Mutating a nanobody against a CBS domain-containing protein

A phenylalanine sits among glutamines on a helix of the target, a CBS domain-containing protein from Eubacteriales, and offers its ring to a nanobody. All structures and binding outcomes here are computed predictions, not measurements.

Target sequence: MEVWHLMSPGAVTVGPEESVARAARLMERHGVGALPVCDREGRVKGILTDRDVAVRCVALGESPEETAVGQIMSRHVLTIPPGADARQAAQFMAQGQVRRLPVVEDGVLQGVISLGDVARCQACHLETLRALEEICREGAPGEG

Starting nanobody: EVQLVESGGGLVQAGGSLRLSCVASGISLRNLQLAWYRQPPGNERDWVATIWQSFAIYADSVKGRFTVSRDNAKNTLYLQMNSLEPEDTATYYCWDRDDDIWGQGTLVTVSS

Predicted structure:
């Protein structure tokens, strides 16, 4: 089953020029721990997590209202094409130790697929379990 | 200035093989998420394969026939294409997802 069948289209995003404070409010309002960072054309520039906000802004005493998302975002974001198989999405989540992947085609964000979305595909249960094991492994870089 | 330059395209008979190269300058390919796309004549660009670290994923249409790899020492991304079919005819592009940079493409024509 291809990723676009399972993904959540119309993901909540933030621009790199927007404040970290606005990004944090979007995370709270929508119940998400990470936001894809996109330009006005919808091209993915990075990802911002609640951990990034806490560690790269608040912990350093920086003002979330005066700090731009682009200053603290992660530019190396693991993504997946909508035409990939959902099992391959789980393998990427395992390898990258992330629970969510931005779905990107031709540079433009199409949606977000989560490990929970993949788990609804019964043919993917083994790959889902393997991804969960890797995400939970001690020393894993984080959650998505 | 960052550039990606594809090469290795050409005319090949059905059943044949080609290896495409994508050489980067101005940036190291190490640790980047890289992909191959192709654009068949008169159609939109289609995803072919993606590599991140040593892990690779493939479109169903090429799985088992195509292999993507990276040589960090040569700063080069490869696409090994085996068992080529006429529907593989396209211009092949490499893409650096992290910097959102595309190569200019290399044409592959598979004749029956």
């Amino acid at each position: 089953m291809e990723v676009w069948h399972l993904m959540s289209p119309g993901a909540v995003t933030v621009g790199p020029e927007e404040s970290v404070a606005r990004a944090a409010r979007l995370m709270e309002r929508h119940g998400v721990g990470a936001l894809p960072v996109c330009d006005r054309e919808g091209r993915v520039k990075g990802i911002l997590t609640d951990r990034d906000v806490a560690v790269r802004c608040v912990a350093l005493g920086e003002s979330p209202e005066e700090t731009a998302v682009g200053q603290i975002m992660s530019r190396h974001v693991l993504t997946i094409p909508p035409g990939a198989d959902a099992r391959q999405a789980a393998q990427f989540m395992a390898q990258g130790q992330v629970r969510r992947l931005p779905v990107v085609e031709d540079g433009v964000l199409q949606g977000v697929i989560s490990l929970g979305d993949v788990a609804r595909c019964q043919a993917c249960h083994l790959e889902t379990l393997r991804a969960l094991e890797e995400i939970c492994r001690e020393g894993a870089p984080g959650e998505g | 200035e960052v550039q990606l330059v594809e090469s290795g395209g050409g005319l090949v008979q059905a059943g044949g093989s080609l290896r495409l190269s994508c050489v980067a300058s101005g940036i190291s390919l190490r640790n980047l998420q890289l992909a191959w796309y192709r654009q068949p004549p008169g159609n939109e660009r289609d995803w072919v394969a993606t590599i991140w670290q040593s892990f690779a994923i493939y479109a169903d249409s090429v799985k088992g026939r195509f292999t993507v790899s990276r040589d960090n020492a040569k700063n080069t991304l490869y696409l090994q294409m085996n068992s080529l079919e006429p529907e593989d005819t396209a211009t092949y592009y490499c893409w650096d997802r992290d910097d959102d940079i595309w190569g200019q493409g290399t044409l592959v024509t598979v004749s029956s």

Numbering is sequential along each chain, not an antibody scheme. The nanobody's CDR2 lies against target Phe92 and its helical neighbors Gln88 and Gln95, while CDR1 and CDR3 reach the loop holding target His76, Leu78 and Thr79. Each mutant is built on and compared with the template, the best design so far.

The first mutant is I57S/Y58F/R97N. In CDR2, Ile57 rests against target Ile80, Gln88 and Phe92, and the Tyr58 backbone hydrogen-bonds to target Gln88. Arg97, in CDR3, bonds to the backbone of target Val44 and Arg75 and touches Thr79. The combination is expected to hurt binding, and the complex cannot be modelled reliably. Serine offers less nonpolar surface and asparagine less reach, so either could be responsible.

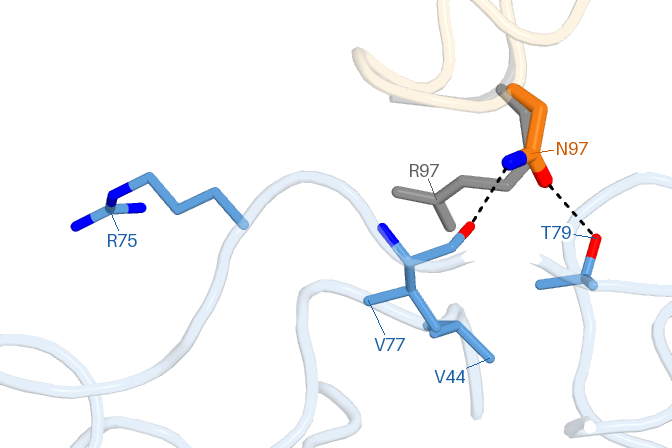
R97N near target Val44, Arg75 and Thr79, with the old side chain gray, the new one orange and target residues blue. Here and below, any dashes link polar atoms that lie close in one sampled model; the description keeps to bonds found in a majority of the models.

Y58S/D100N changes the tyrosine whose backbone meets target Gln88, along with a CDR3 aspartate that forms salt bridges to target Arg43 and Lys45. It is expected to hurt badly, and its placement is uncertain. Asparagine gives up the charge and serine the ring, but their effects cannot be separated.

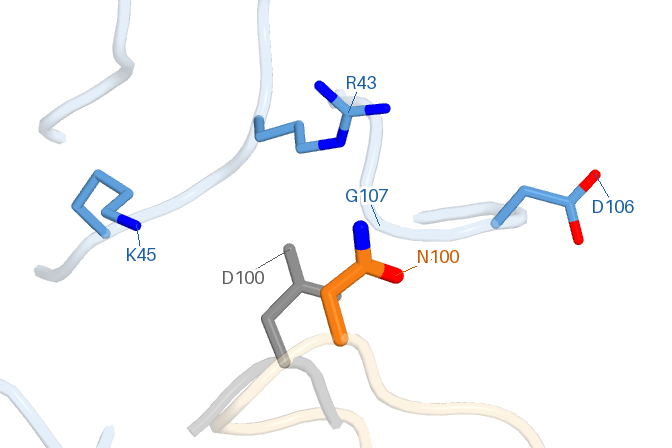
D100N near target Arg43 and Lys45.

In W52Y/D98N, the outgoing CDR2 tryptophan covers target Leu78, Gln95 and Gly96, and the CDR3 aspartate hydrogen-bonds to target His76. The prediction is that this hurts, with no dependable binding mode. A hydroxyl may sit poorly beside the leucine, or the histidine may prefer the original partner.

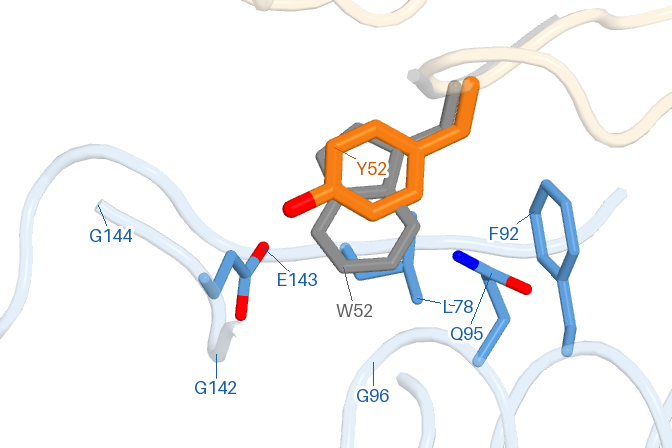
W52Y near target Leu78, Phe92, Gln95 and Gly96.

I57E/Y58I/W95Y alters both CDR2 residues at target Gln88, plus Trp95 of CDR3, which leans on target Val104 and Gly107. These mutations are expected to hurt severely. No trustworthy complex emerges, though a charged glutamate beside target Ile80 and Phe92 is a plausible cause, since burying a charge is costly.

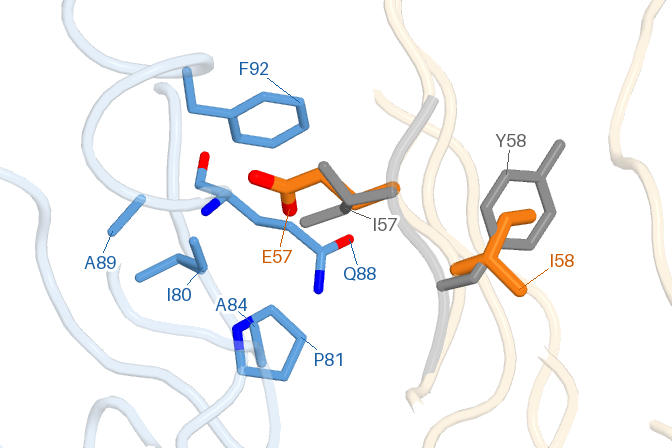
I57E/Y58I overlaid on the template's pose, near target Ile80, Gln88 and Phe92.

Next is L32S/R97M. Leu32, in CDR1, only grazes target His76, while Arg97 bonds to the target's backbone. Predicted binding is hurt considerably, and the nanobody's position is unresolved. Methionine is long but cannot donate arginine's hydrogen bonds, and serine might also change the shape of CDR1.

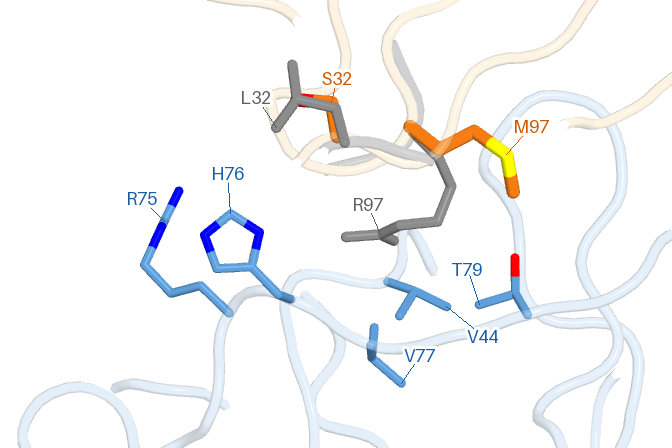
R97M/L32S overlaid on the template's pose, near target Val44, Arg75, His76 and Thr79.

Y58R/R97K replaces the tyrosine at target Gln88 and the arginine at target Val44 and Arg75. This is expected to hurt a great deal, again without a reliable complex. Lysine keeps the charge but lacks arginine's flat array of donors. A backbone bond does not explain a preference for Tyr58, although its ring may support CDR2.

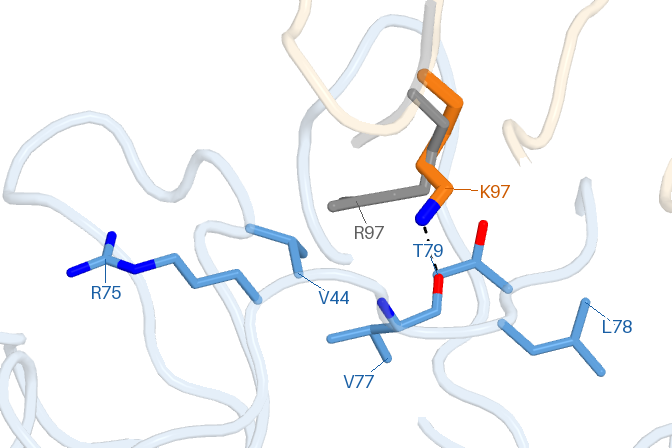
R97K near target Val44, Arg75 and Thr79.

R30K/F55A pairs a change at Arg30, a CDR1 residue with no lasting target contact, with one at Phe55, which lies against target Gln95 from CDR2. The pair is expected to help, and it becomes the template. Lys30 also stays clear of the target, while Ala55 touches target Phe92 as well as Gln95. A smaller side chain probably lets CDR2 settle against the helix, though a contribution from Lys30 cannot be excluded.

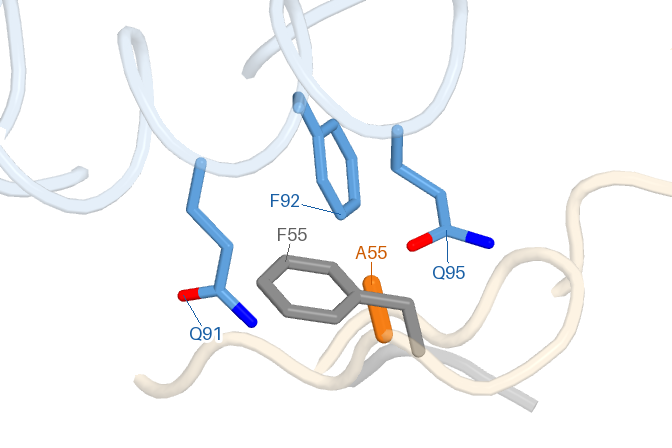
F55A near target Gln91, Phe92 and Gln95.

L32V/I57T/W95Y changes the leucine skimming target His76, the isoleucine at target Ile80 and Phe92, and the tryptophan now touching target Gly107. It is expected to hurt substantially and yields no credible pose. Threonine is branched like isoleucine but shorter and more polar, which may suit that nonpolar patch poorly.

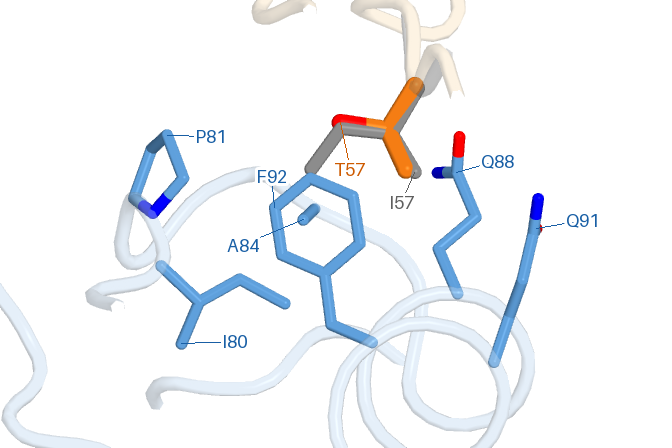
I57T overlaid on the template's pose, near target Ile80, Gln88 and Phe92.

In S54A/A55F/D98S, Ser54 of CDR2 starts out brushing target Gln95, Ala55 lies against target Phe92 and Gln95, and Asp98 bonds to target His76. The mutant is expected to hurt markedly. Ala54 makes no stable contact, Phe55 meets target Gln91 and Phe92 instead of Gln95, and Ser98 only skims target Arg75 and His76. The restored ring may crowd the helix, though the other mutations also give up contacts.

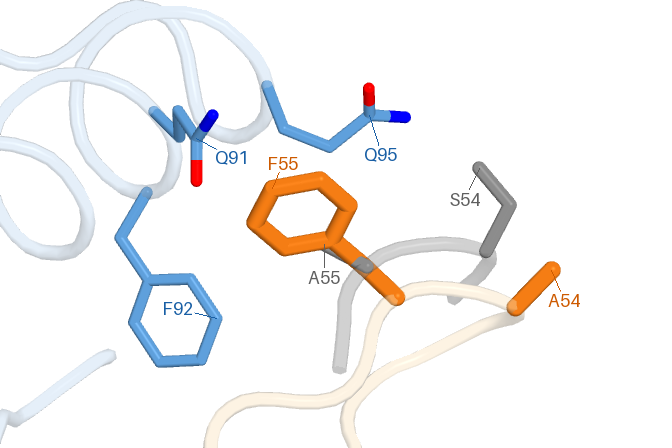
A55F/S54A near target Gln91, Phe92 and Gln95.

I57L/D98H swaps the isoleucine at target Ile80, Gln88 and Phe92 for its isomer, and the aspartate at target His76 for histidine. Binding is expected to be hurt badly, and no pose is convincing. Leucine is just as nonpolar but branches farther out, so shape may matter, as may the bulk of His98.

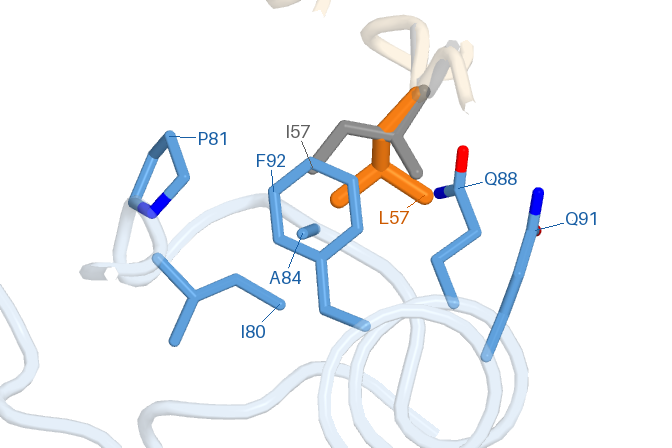
I57L overlaid on the template's pose, near target Ile80, Gln88 and Phe92.

L32Q/T50D/W52F changes Leu32 at the edge of target His76, Thr50 of CDR2 against target Phe92, and Trp52 over target Leu78, Gln95 and Gly96. Together they are expected to help, and all are carried forward. Gln32 and Asp50 keep their predecessors' contacts, while Phe52 trades target Gly96 for Phe92. Binder Gln53 now leans on target Gln95 and binder Trp95 on target Asp106, but the Gln33 bond to the target's Thr79 side chain and the Arg97 packing there are lost. A compact, nonpolar ring may fit better between target Leu78 and Phe92, although no mutant isolates it.

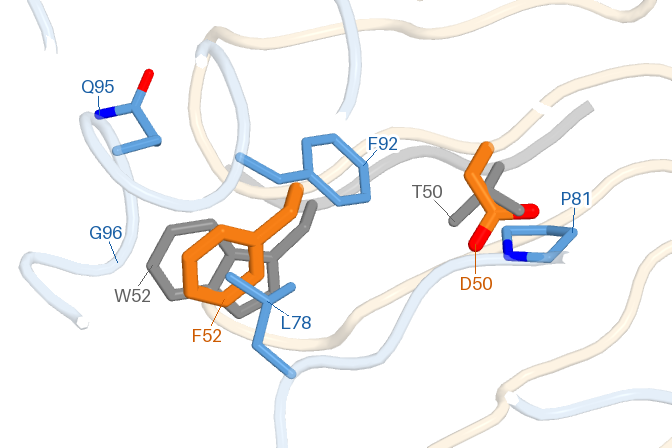
W52F/T50D near target Leu78, Phe92, Gln95 and Gly96.

W95L/D100A replaces the CDR3 tryptophan resting on target Asp106 and the aspartate paired with target Arg43. The mutant is expected to help and takes over as template. Neither new residue keeps a target contact, but framework Lys63 gains a salt bridge to target Asp85. Releasing this side of CDR3 may let the nanobody sit better elsewhere. The result also suggests that lost charge alone does not explain the earlier Y58S/D100N outcome.

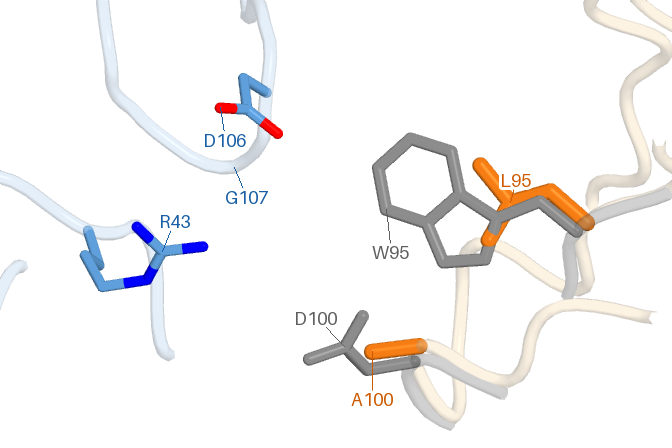
W95L/D100A near target Arg43, Asp106 and Gly107.

D50Y/F52L/S54P stays within CDR2, where Asp50 touches target Phe92, Phe52 spans target Leu78, Phe92 and Gln95, and Ser54 now hydrogen-bonds to target Gln95. It is expected to hurt heavily, leaving the complex ill defined. Tyrosine may be too bulky, leucine gives up the ring, and proline loses the hydroxyl while constraining the loop.

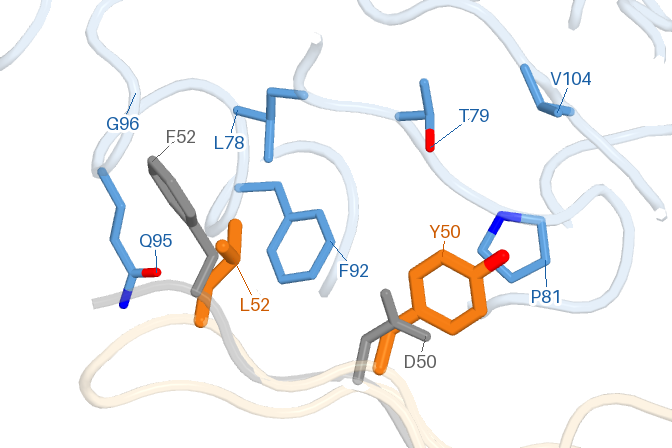
D50Y/F52L near target Leu78, Phe92 and Gln95.

F52L/A55I changes that same phenylalanine and Ala55, which touches target Phe92 and Gln95 and bonds to the latter through its backbone. This pair is expected to hurt sharply. Leu52 and Ile55 reach the same target residues as before, but the hydrogen bonds from binder positions 54 and 55 to target Gln95 disappear. The branched side chains may hold the loop slightly off the helix.

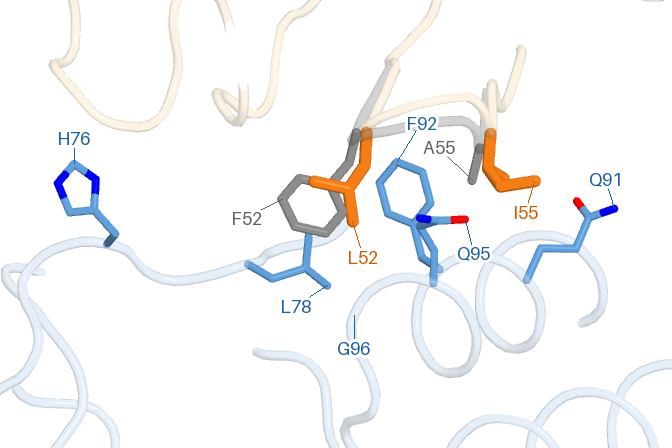
F52L/A55I near target Leu78, Phe92 and Gln95.

Q33Y/A55N/I57W changes Gln33 of CDR1, which touches target Leu78 and bonds to the Thr79 backbone, along with Ala55 and Ile57, both against target Phe92. The computed effect is to hurt binding greatly, with no reliable placement. Every replacement is larger, so crowding is a reasonable guess.

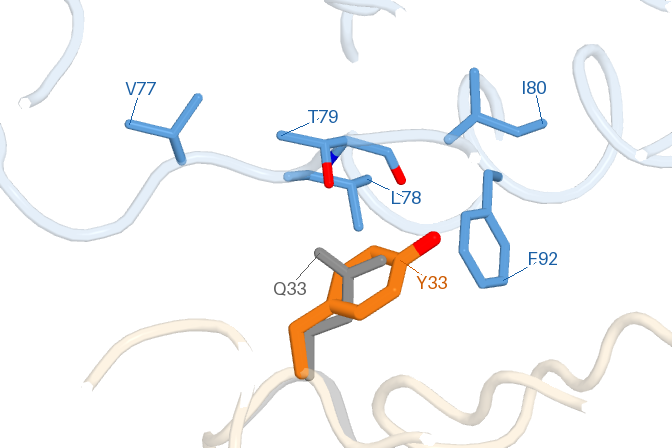
Q33Y overlaid on the template's pose, near target Leu78, Thr79 and Phe92.

A55S/D98S puts serines in place of the alanine at target Phe92 and Gln95 and the aspartate bonded to target His76. It is expected to make little difference, and the template stays. Ser55 keeps the packing but hydrogen-bonds to target Gln91 instead of Gln95, and the backbone of binder Ala56 also bonds to Gln91. Ser98 merely grazes target His76. Gains and losses may cancel, or both mutations may be mild.

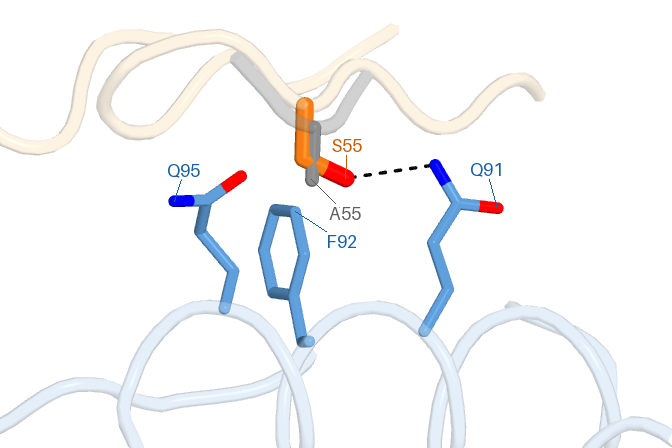
A55S near target Gln91, Phe92 and Gln95.

I57L/R97N revisits Ile57, still against target Ile80, Gln88 and Phe92, and Arg97, which now only brushes target Thr79 and Pro81. It is expected to hurt severely, and the pose is uncertain. With Arg97 so lightly engaged, suspicion falls on the leucine's shape, though the arginine could have a structural role.

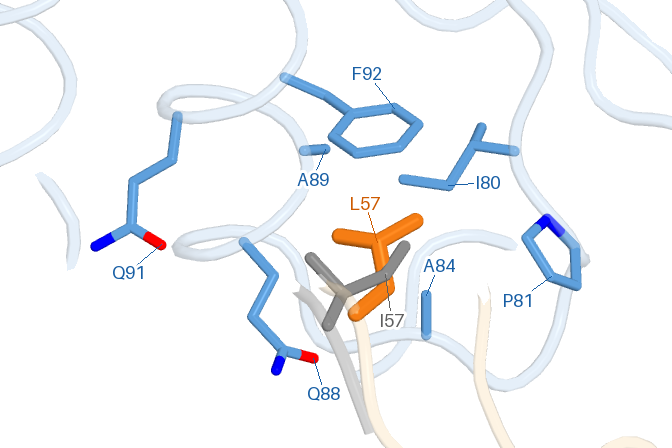
I57L near target Ile80, Gln88 and Phe92.

The best design overall carries R30K/L32Q/T50D/W52F/F55A/W95L/D100A. It is predicted to bind far better than the starting nanobody, with a confidently modelled interface.

Final nanobody: EVQLVESGGGLVQAGGSLRLSCVASGISLKNQQLAWYRQPPGNERDWVADIFQSAAIYADSVKGRFTVSRDNAKNTLYLQMNSLEPEDTATYYCLDRDDAIWGQGTLVTVSS

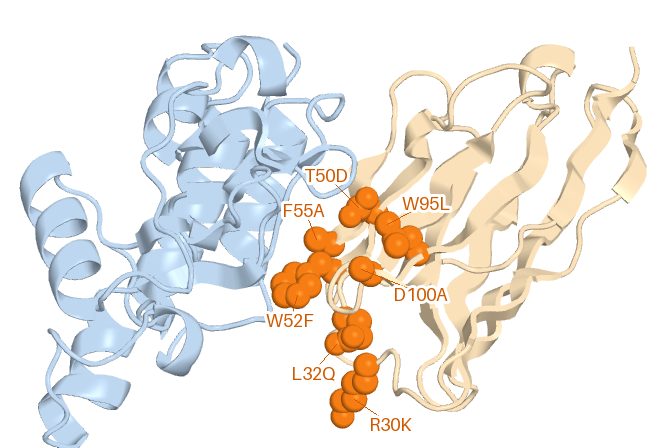
The whole final complex, with the target pale blue, the binder pale orange and the mutated side chains as orange spheres.

The predictions favor a CDR2 fitted closely around target Phe92 and Gln95. That means a compact aromatic ring at binder position 52, a small alanine or serine at 55, and isoleucine at 57 against target Ile80, Gln88 and Phe92. Binder Gln53, Ser54 and the Ala55 backbone hydrogen-bond to target Gln95, and the Tyr58 backbone to target Gln88. Binder Asp50 is accommodated beside target Phe92, though the contacts do not explain why a charge suits that spot.

Around this core, binder Gln33 holds target Leu78 and the Thr79 backbone, framework Trp47 covers target Pro81, Gly83 and Ala84, and binder Lys63 pairs with target Asp85. Binder Asp98 bonds to target His76 but may be replaceable, and the original contacts of binder positions 95 and 100 appear dispensable. Framework Asp60 remains near the like charges of target Glu2 and Asp85, an untested weakness.

The predictions argue against bulk at binder position 55, leucine at 52, and any of the tested replacements for Ile57, Tyr58 or Arg97. Because every mutant combines mutations, these preferences are inferred from patterns and are not established for any single residue.